User: The target is the ribosome silencing factor from Vampirovibrio, and the binder is a 119-residue nanobody.

Target sequence: MTQTPQNTMSAFELAVLAANLAEAKKASETLVLDTGKVSYLADYFVICTGDSPAQIRTIADEIDKAFRKHGQVRIGSELDKTYRWCLLDYGDVVIHVMHRNEREFYQLENFWSHANVVAPEKWLNRSLPEAS

Starting nanobody: QVKLQESGGGLVQPGGSLRLSCASSVPISSINIMGWYRQAPGKQRELVAGILLRTLILYADSVKGRFTISRDDAKNTVFLQMNSLTTEDTAVYYCNAKDSRYDDFKEYWGQGTQVTVSS

This is the structural model for those sequences.
């Protein structure tokens, strides 16, 4: 019997988990934004790039599965009709998995131009099983 | 071709309110991003508010709590309710739409509507 974990992962740790799962599924240009104190928004946005609708769906599914295992309930999700932009909303963390071309066109990170970018050394390999 | 038409601008006293409308020639339910931008004289055009994938709403820090973006799909119209206006809100306000379909990327701008806040 698997119970819902009482994992008390912080919003930062959840964002790191999402980013590393995306990288494990060969996402590129992964960006973690600390949106900080914007009261209506999540604490963190994770934006990453996939090169096909199939890869995008795989990344999104893996993130959602892992988040459920850590007791996270998805508040919402949106998927454009072409499967080239998937949005997963968990409240404190919002994840965007986008096709490269949509990523370049929409430039979502510019909507949060005042957010702090979390440097890759602060999240890369942080929540993966110990590889060392 | 998408056509966007703004309306509702005008002269208003500080502390007043205005409601801008952006009518679209095509269903707004089919557009991935709708938003409002503004440009004051001598300044760069800046985002005011946006709706992403019909559900995620964003505001510039300078208007948060005072402005509300909304949409009425039946009227193909996006609105910007502007309350507690200050002279810093004086600008031309532009409606913007961004959409993509399999590498067919389209961005549309309205002609703009002037908002002037002065006593």
């Amino acid at each position: 019997m698997t119970q819902t974990p009482q994992n008390t992962m912080s919003a930062f740790e959840l964002a790191v988990l999402a980013a590393n799962l995306a990288e494990a599924k060969k996402a590129s240009e992964t960006l973690v934004l600390d949106t900080g104190k914007v009261s209506y928004l999540a604490d963190y946005f994770v934006i990453c790039t996939g090169d096909s609708p199939a890869q995008i769906r795989t990344i999104a599914d893996e993130i959602d599965k892992a988040f459920r295992k850590h007791g996270q309930v998805r508040i919402g999700s949106e998927l454009d009709k072409t499967y080239r932009w998937c949005l997963l909303d968990y409240g404190d963390v919002v994840i965007h998995v986008m096709h490269r071309n949509e990523r370049e066109f929409y430039q979502l990170e510019n909507f949060w131009s005042h957010a702090n970018v979390v440097a890759p050394e602060k999240w890369l390999n942080r929540s993966l099983p110990e590889a060392s | 071709q998408v056509k966007l038409q703004e309306s509702g601008g005008g002269l208003v006293q500080p502390g007043g309110s205005l409601r801008l409308s952006c009518a679209s020639s095509v269903p707004i339910s089919s557009i991935n991003i709708m938003g409002w931008y503004r440009q004051a004289p001598g300044k760069q055009r800046e985002l005011v508010a946006g709706i992403l994938l019909r559900t995620l709403i964003l505001y510039a820090d300078s208007v948060k709590g005072r402005f509300t973006i909304s949409r009425d799909d039946a009227k193909n119209t996006v609105f910007l309710q502007m309350n507690s206006l200050t002279t810093e809100d004086t600008a031309v306000y532009y409606c913007n739409a961004k959409d993509s379909r399999y590498d067919d990327f389209k961005e549309y701008w309205g002609q703009g509507t002037q908002v002037t806040v002065s006593s």

What is the site like?

Model: The target offers a hydrophobic surface of strands and helices, including W85, L87, F105, Y106 and F111, plus W112 in a loop. Charged residues such as E78, D80, R84, D89 and E102 accompany it. All structures and binding effects here are predictions, and none is measured. Numbering runs sequentially along each chain, without an antibody scheme.

User: With the start as baseline, what does F105H do? Binder F105, in CDR3, rests against target N101, E102 and F105.

Model: The modelled interface is essentially unchanged, so the baseline stays. Histidine still meets target N101 and F105 and hydrogen-bonds to E102, suggesting that one flat ring can replace another.

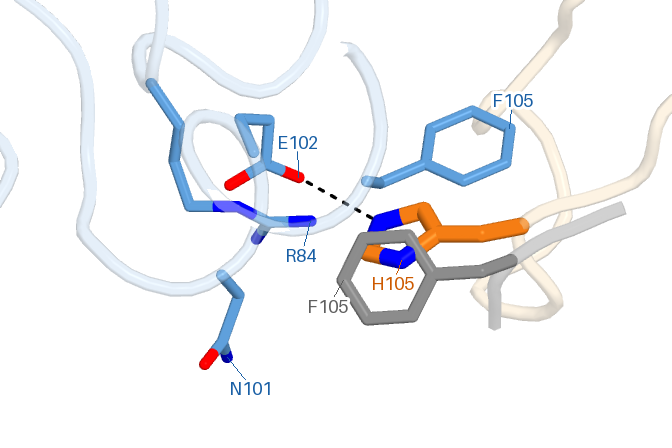
F105H, with the old side chain gray, the new one orange, and target R84, N101, E102 and F105 blue. Dashes in these pictures mark polar contacts in a single prediction; the discussion ignores those that don't recur across predictions.

User: What about L58H in CDR2? The leucine lies against target F111 and W112.

Model: This mutant is less likely to bind, by the model. Histidine keeps both neighbors and hydrogen-bonds to W112 and the F111 backbone. Those bonds may not repay the cost of moving a polar ring out of water.

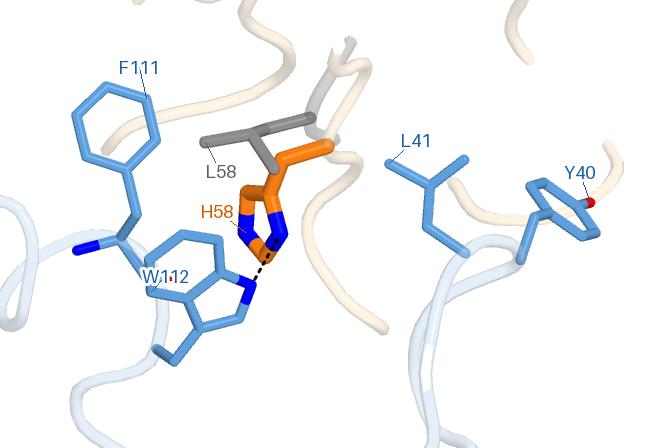
L58H beside target F111 and W112.

User: And T55R+L56I+K106Y? In CDR2, T55 contacts target E78, and L56 contacts L87 and W112. K106, in CDR3, only grazes target F105.

Model: The modelled interface improves, and this mutant becomes the baseline. R55 forms a salt bridge with target D89, hydrogen-bonds to the I75 backbone and lies along G76, E78 and L87. I56 meets target F45, L87 and V94, while binder Y106 stays peripheral. Arginine plausibly suits the acidic edge and isoleucine the hydrophobic strands, but no mutation can be credited alone.

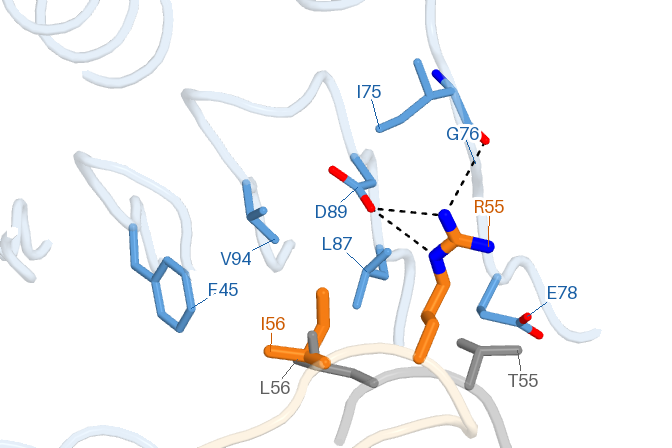
T55R and L56I among target F45, I75, E78, L87, D89 and V94.

User: How does D99E+D103N+Y106K fare in CDR3? D103 has a salt bridge to target R84 and a hydrogen bond to N101. Binder D99 and Y106 hardly reach the target.

Model: The modelled interface deteriorates. N103 has only a hydrogen bond to target R84, and the other two positions remain marginal. Losing the charge pair is a likely cause, though it is not isolated.

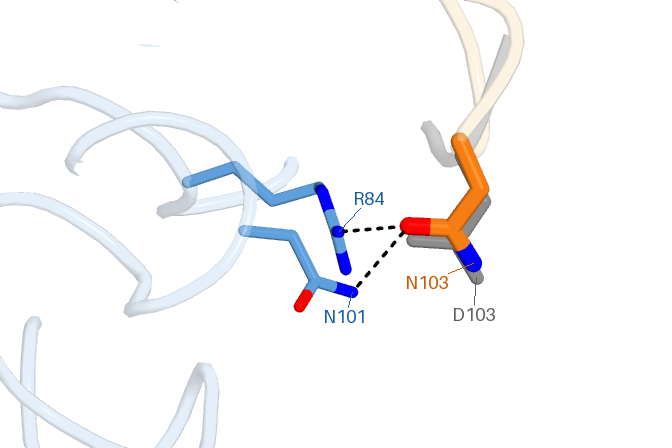
D103N with target R84 and N101.

User: What of R54F+R55S+L58Q in CDR2? The arginines pair with target E78 and D89 respectively, and L58 touches target F45, F111 and W112.

Model: By the model, binding becomes less likely. F54 and S55 find no lasting contact, while Q58 stays against target F111 and W112, hydrogen-bonding to the latter. The missing salt bridges may explain much of this.

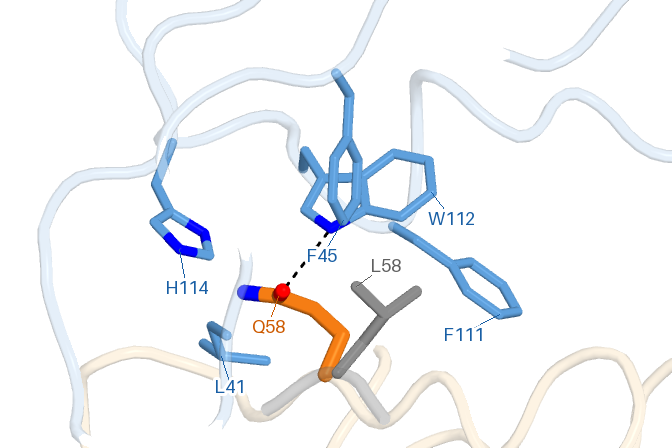
L58Q near target F45, F111 and W112.

User: Binder F105 still contacts target N101, E102 and F105. What happens with F105I?

Model: The modelled interface deteriorates sharply. Isoleucine reaches only target F105, and binder D103 loses its hydrogen bond to N101. Ring shape seems to matter more here than hydrophobicity.

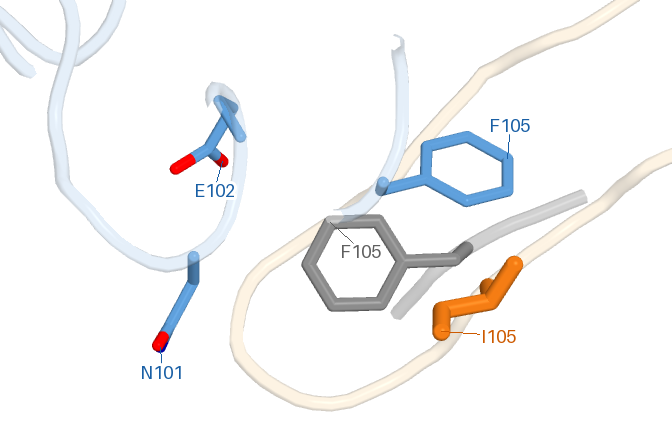
F105I facing target N101, E102 and F105.

User: And R54S alone? R54 makes the salt bridge to target E78.

Model: The model makes this mutant less likely to bind. Serine has no stable partner, and neighboring binder L53 and R55 lose contact with target E78 and G76 respectively. The salt bridge probably helps seat CDR2.

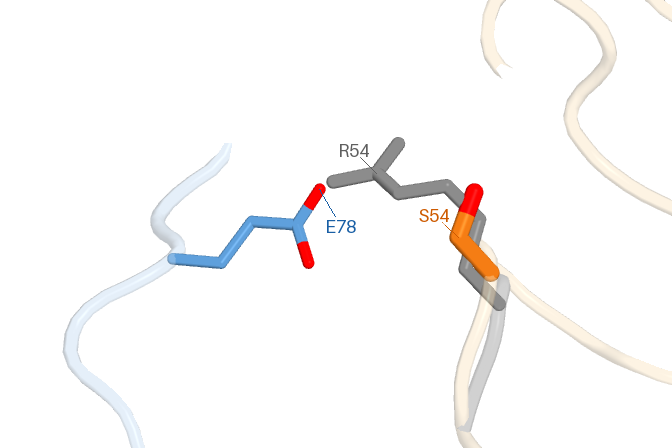
R54S opposite target E78.

User: What does S100R do? This CDR3 serine sits against target Y106, hydrogen-bonding to it through side chain and backbone.

Model: It leaves a poorer modelled interface. Arginine gains a salt bridge to target E102, but gives up the Y106 bonds and approaches the positive R84. Repulsion and lost bonds may outweigh the new pairing.

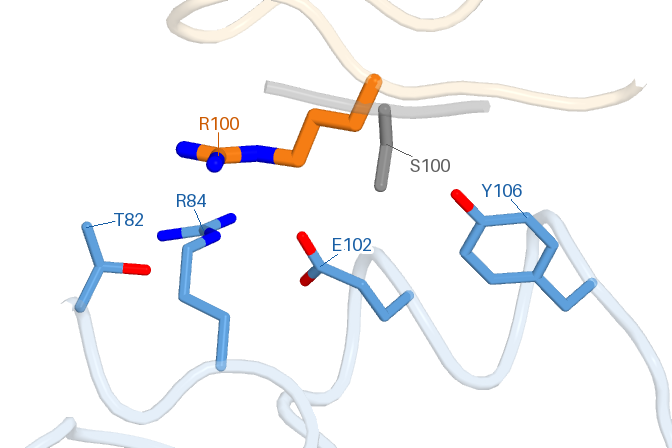
S100R amid target T82, R84, E102 and Y106.

User: What about F105H on the current baseline, where the phenylalanine touches target N101, E102 and F105?

Model: Here the mutant is more likely to bind, by the model, and becomes the baseline. Histidine keeps the same neighbors. Elsewhere, binder N32 gains a hydrogen bond to target D80 and binder S100 a backbone bond to K81, while binder D103 loses its bond to N101. The loops may settle differently, although the contacts do not clearly explain why the same mutation is neutral in the starting design.

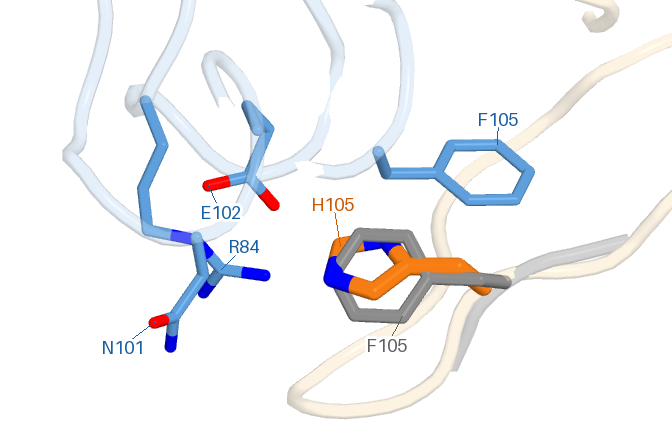
F105H alongside target R84, N101, E102 and F105.

User: How about R55K+S100R+Y106F? R55 spans target I75, G76, E78 and D89, S100 bonds to target K81 and Y106, and binder Y106 brushes target F105.

Model: Binding is far less likely, by the model. K55 retains only the salt bridge to target D89. R100 pairs with target E102 but again nears R84, and binder F106 remains marginal. S100R is already unfavorable alone on an earlier baseline, and lysine's narrower contact may add to the cost.

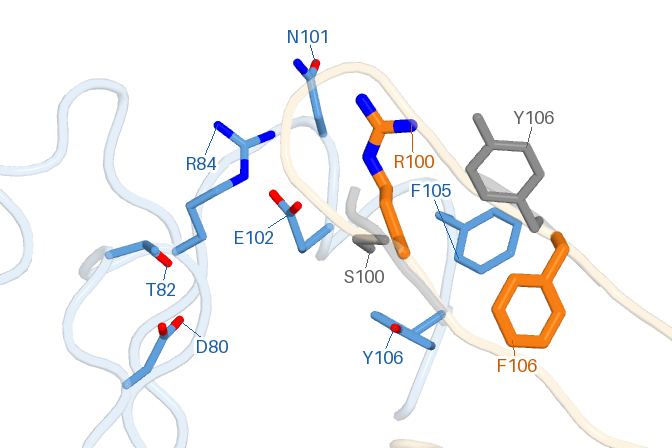
S100R and Y106F with target R84, N101, E102, F105 and Y106.

User: And I56D? The isoleucine nestles against target L87 and V94.

Model: The modelled interface deteriorates greatly. Aspartate leaves both for target L41, and CDR1 loses hydrogen bonds to target D80 and K81. A charge is probably costly on this hydrophobic patch, particularly near the acidic D89.

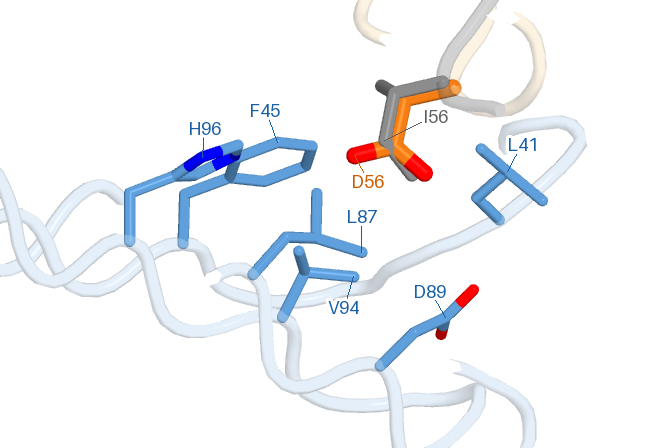
I56D among target L41, F45, L87, D89 and V94.

User: Binder Y106 only skims target F105. What does Y106S do?

Model: This mutant is less likely to bind, by the model. Serine skims the same residue, so direct contacts do not explain it. Binder S100 and Y102 lose hydrogen bonds, though S100 gains one to target E102, hinting that tyrosine supports the shape of CDR3.

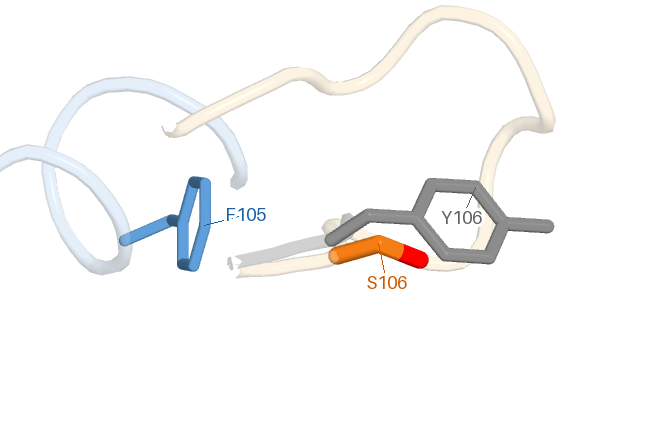
Y106S near target F105.

User: What about S30A in CDR1? S30 has a backbone hydrogen bond to target K81.

Model: The modelled interface holds about level, and the baseline keeps serine. Alanine makes the same backbone bond, which presumably needs no hydroxyl.

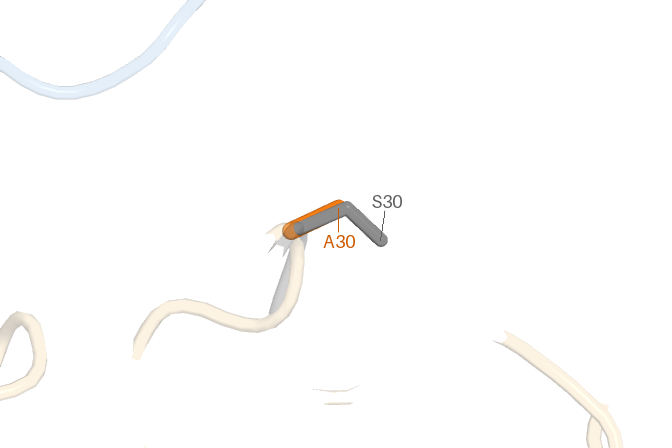
S30A, with no target residue close enough to draw.

User: And L53G+I57V+L58I in CDR2? L53 covers target E78, D80, W85 and L87, I57 lightly meets target Y40 and L41, and L58 contacts target F111 and W112.

Model: A large deterioration of the modelled interface follows. G53 scarcely reaches target E78, and binder R54 loses its salt bridge. V57 stays marginal and I58 keeps its aromatic neighbors. Removing the L53 side chain is the likeliest cause, but the mutations are not separated.

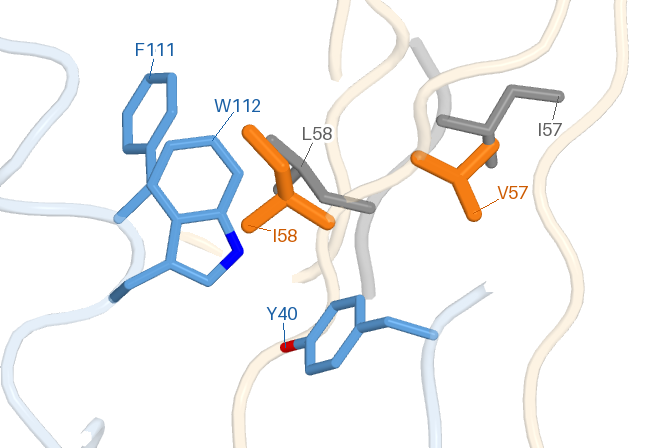
I57V and L58I beside target Y40, F111 and W112.

User: What does L58A do to the leucine that lies on target F111 and W112?

Model: The modelled interface improves, making this the baseline. Alanine still touches both rings, and binder I56 now reaches target W112. A small nonpolar residue may let CDR2 settle closer than bulkier ones allow.

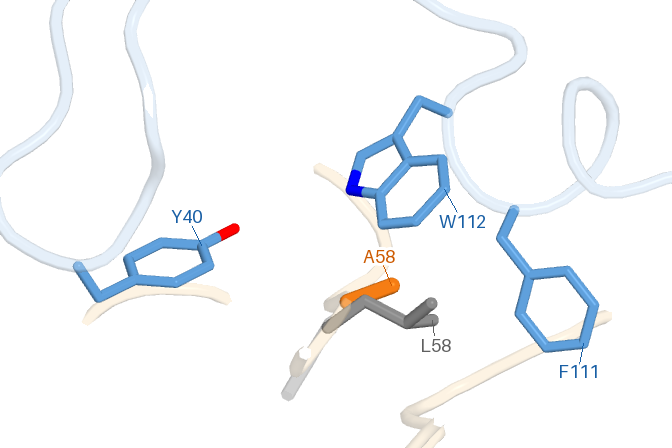
L58A with target Y40, F111 and W112.

User: How does K98F fare? This CDR3 lysine lies against target F105 and Y106.

Model: The mutant is much less likely to bind, by the model. It cannot be placed reliably on the target, so there are no new contacts to interpret. A rigid ring may not fit where the flexible lysine does.

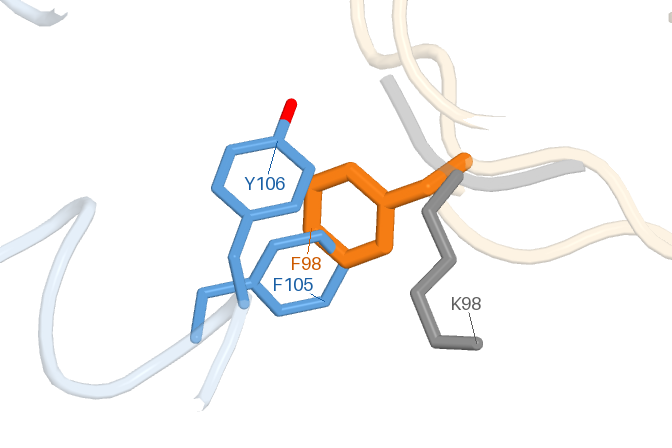
K98F laid onto the baseline's pose, by target F105 and Y106.

User: And L53E? The leucine contacts target E78, D80, W85 and L87.

Model: The modelled interface deteriorates severely. Glutamate merely grazes target S77 and L87, and CDR1 loses its bonds to target D80 and K81. The nearby acids probably repel it, and it covers W85 less well than leucine.

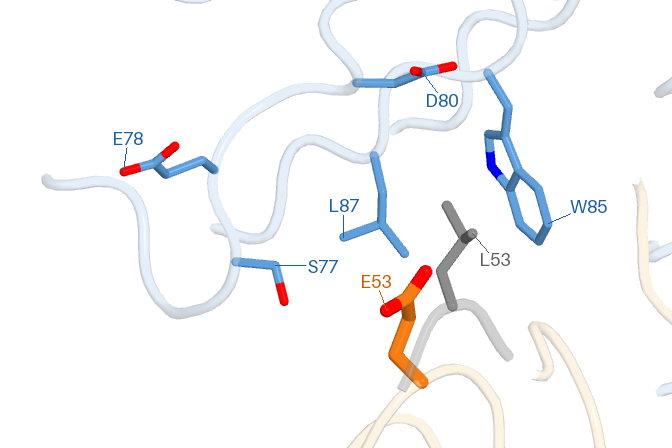
L53E near target S77, E78, D80, W85 and L87.

User: Which design comes out best overall?

Model: The one carrying T55R+L56I+L58A+F105H+K106Y. By the model it is far more likely to bind than the start, and its interface is predicted with confidence.

Its sequence: QVKLQESGGGLVQPGGSLRLSCASSVPISSINIMGWYRQAPGKQRELVAGILLRRIIAYADSVKGRFTISRDDAKNTVFLQMNSLTTEDTAVYYCNAKDSRYDDHYEYWGQGTQVTVSS

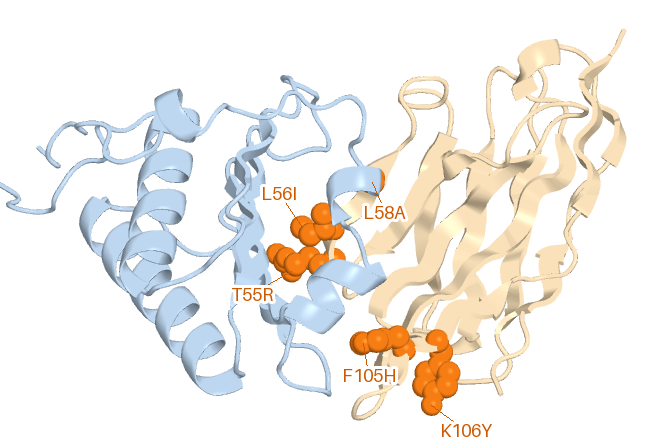
The whole final complex, with the target pale blue, the binder pale orange and side chains that differ from the start as orange spheres.

User: What does this target want from a binder?

Model: The predictions favor a CDR2 that combines hydrophobic and positive side chains. Binder L52, L53 and I56 cover the target surface around W85, L87 and W112, and a small A58 sits against target F111 and W112. Binder R54 and R55 pair with target E78 and D89.

In CDR3, they favor a flexible K98, a small hydrogen-bonding S100, a flat ring such as histidine at 105 and tyrosine at 106, probably along with an acidic D103 facing target R84. They disfavor acids at binder 53 and 56, serine at 54 or 106, histidine at 58, phenylalanine at 98, arginine at 100 and isoleucine at 105. An added hydrogen bond or salt bridge does not ensure better predicted binding, because the side chain must also suit its surroundings.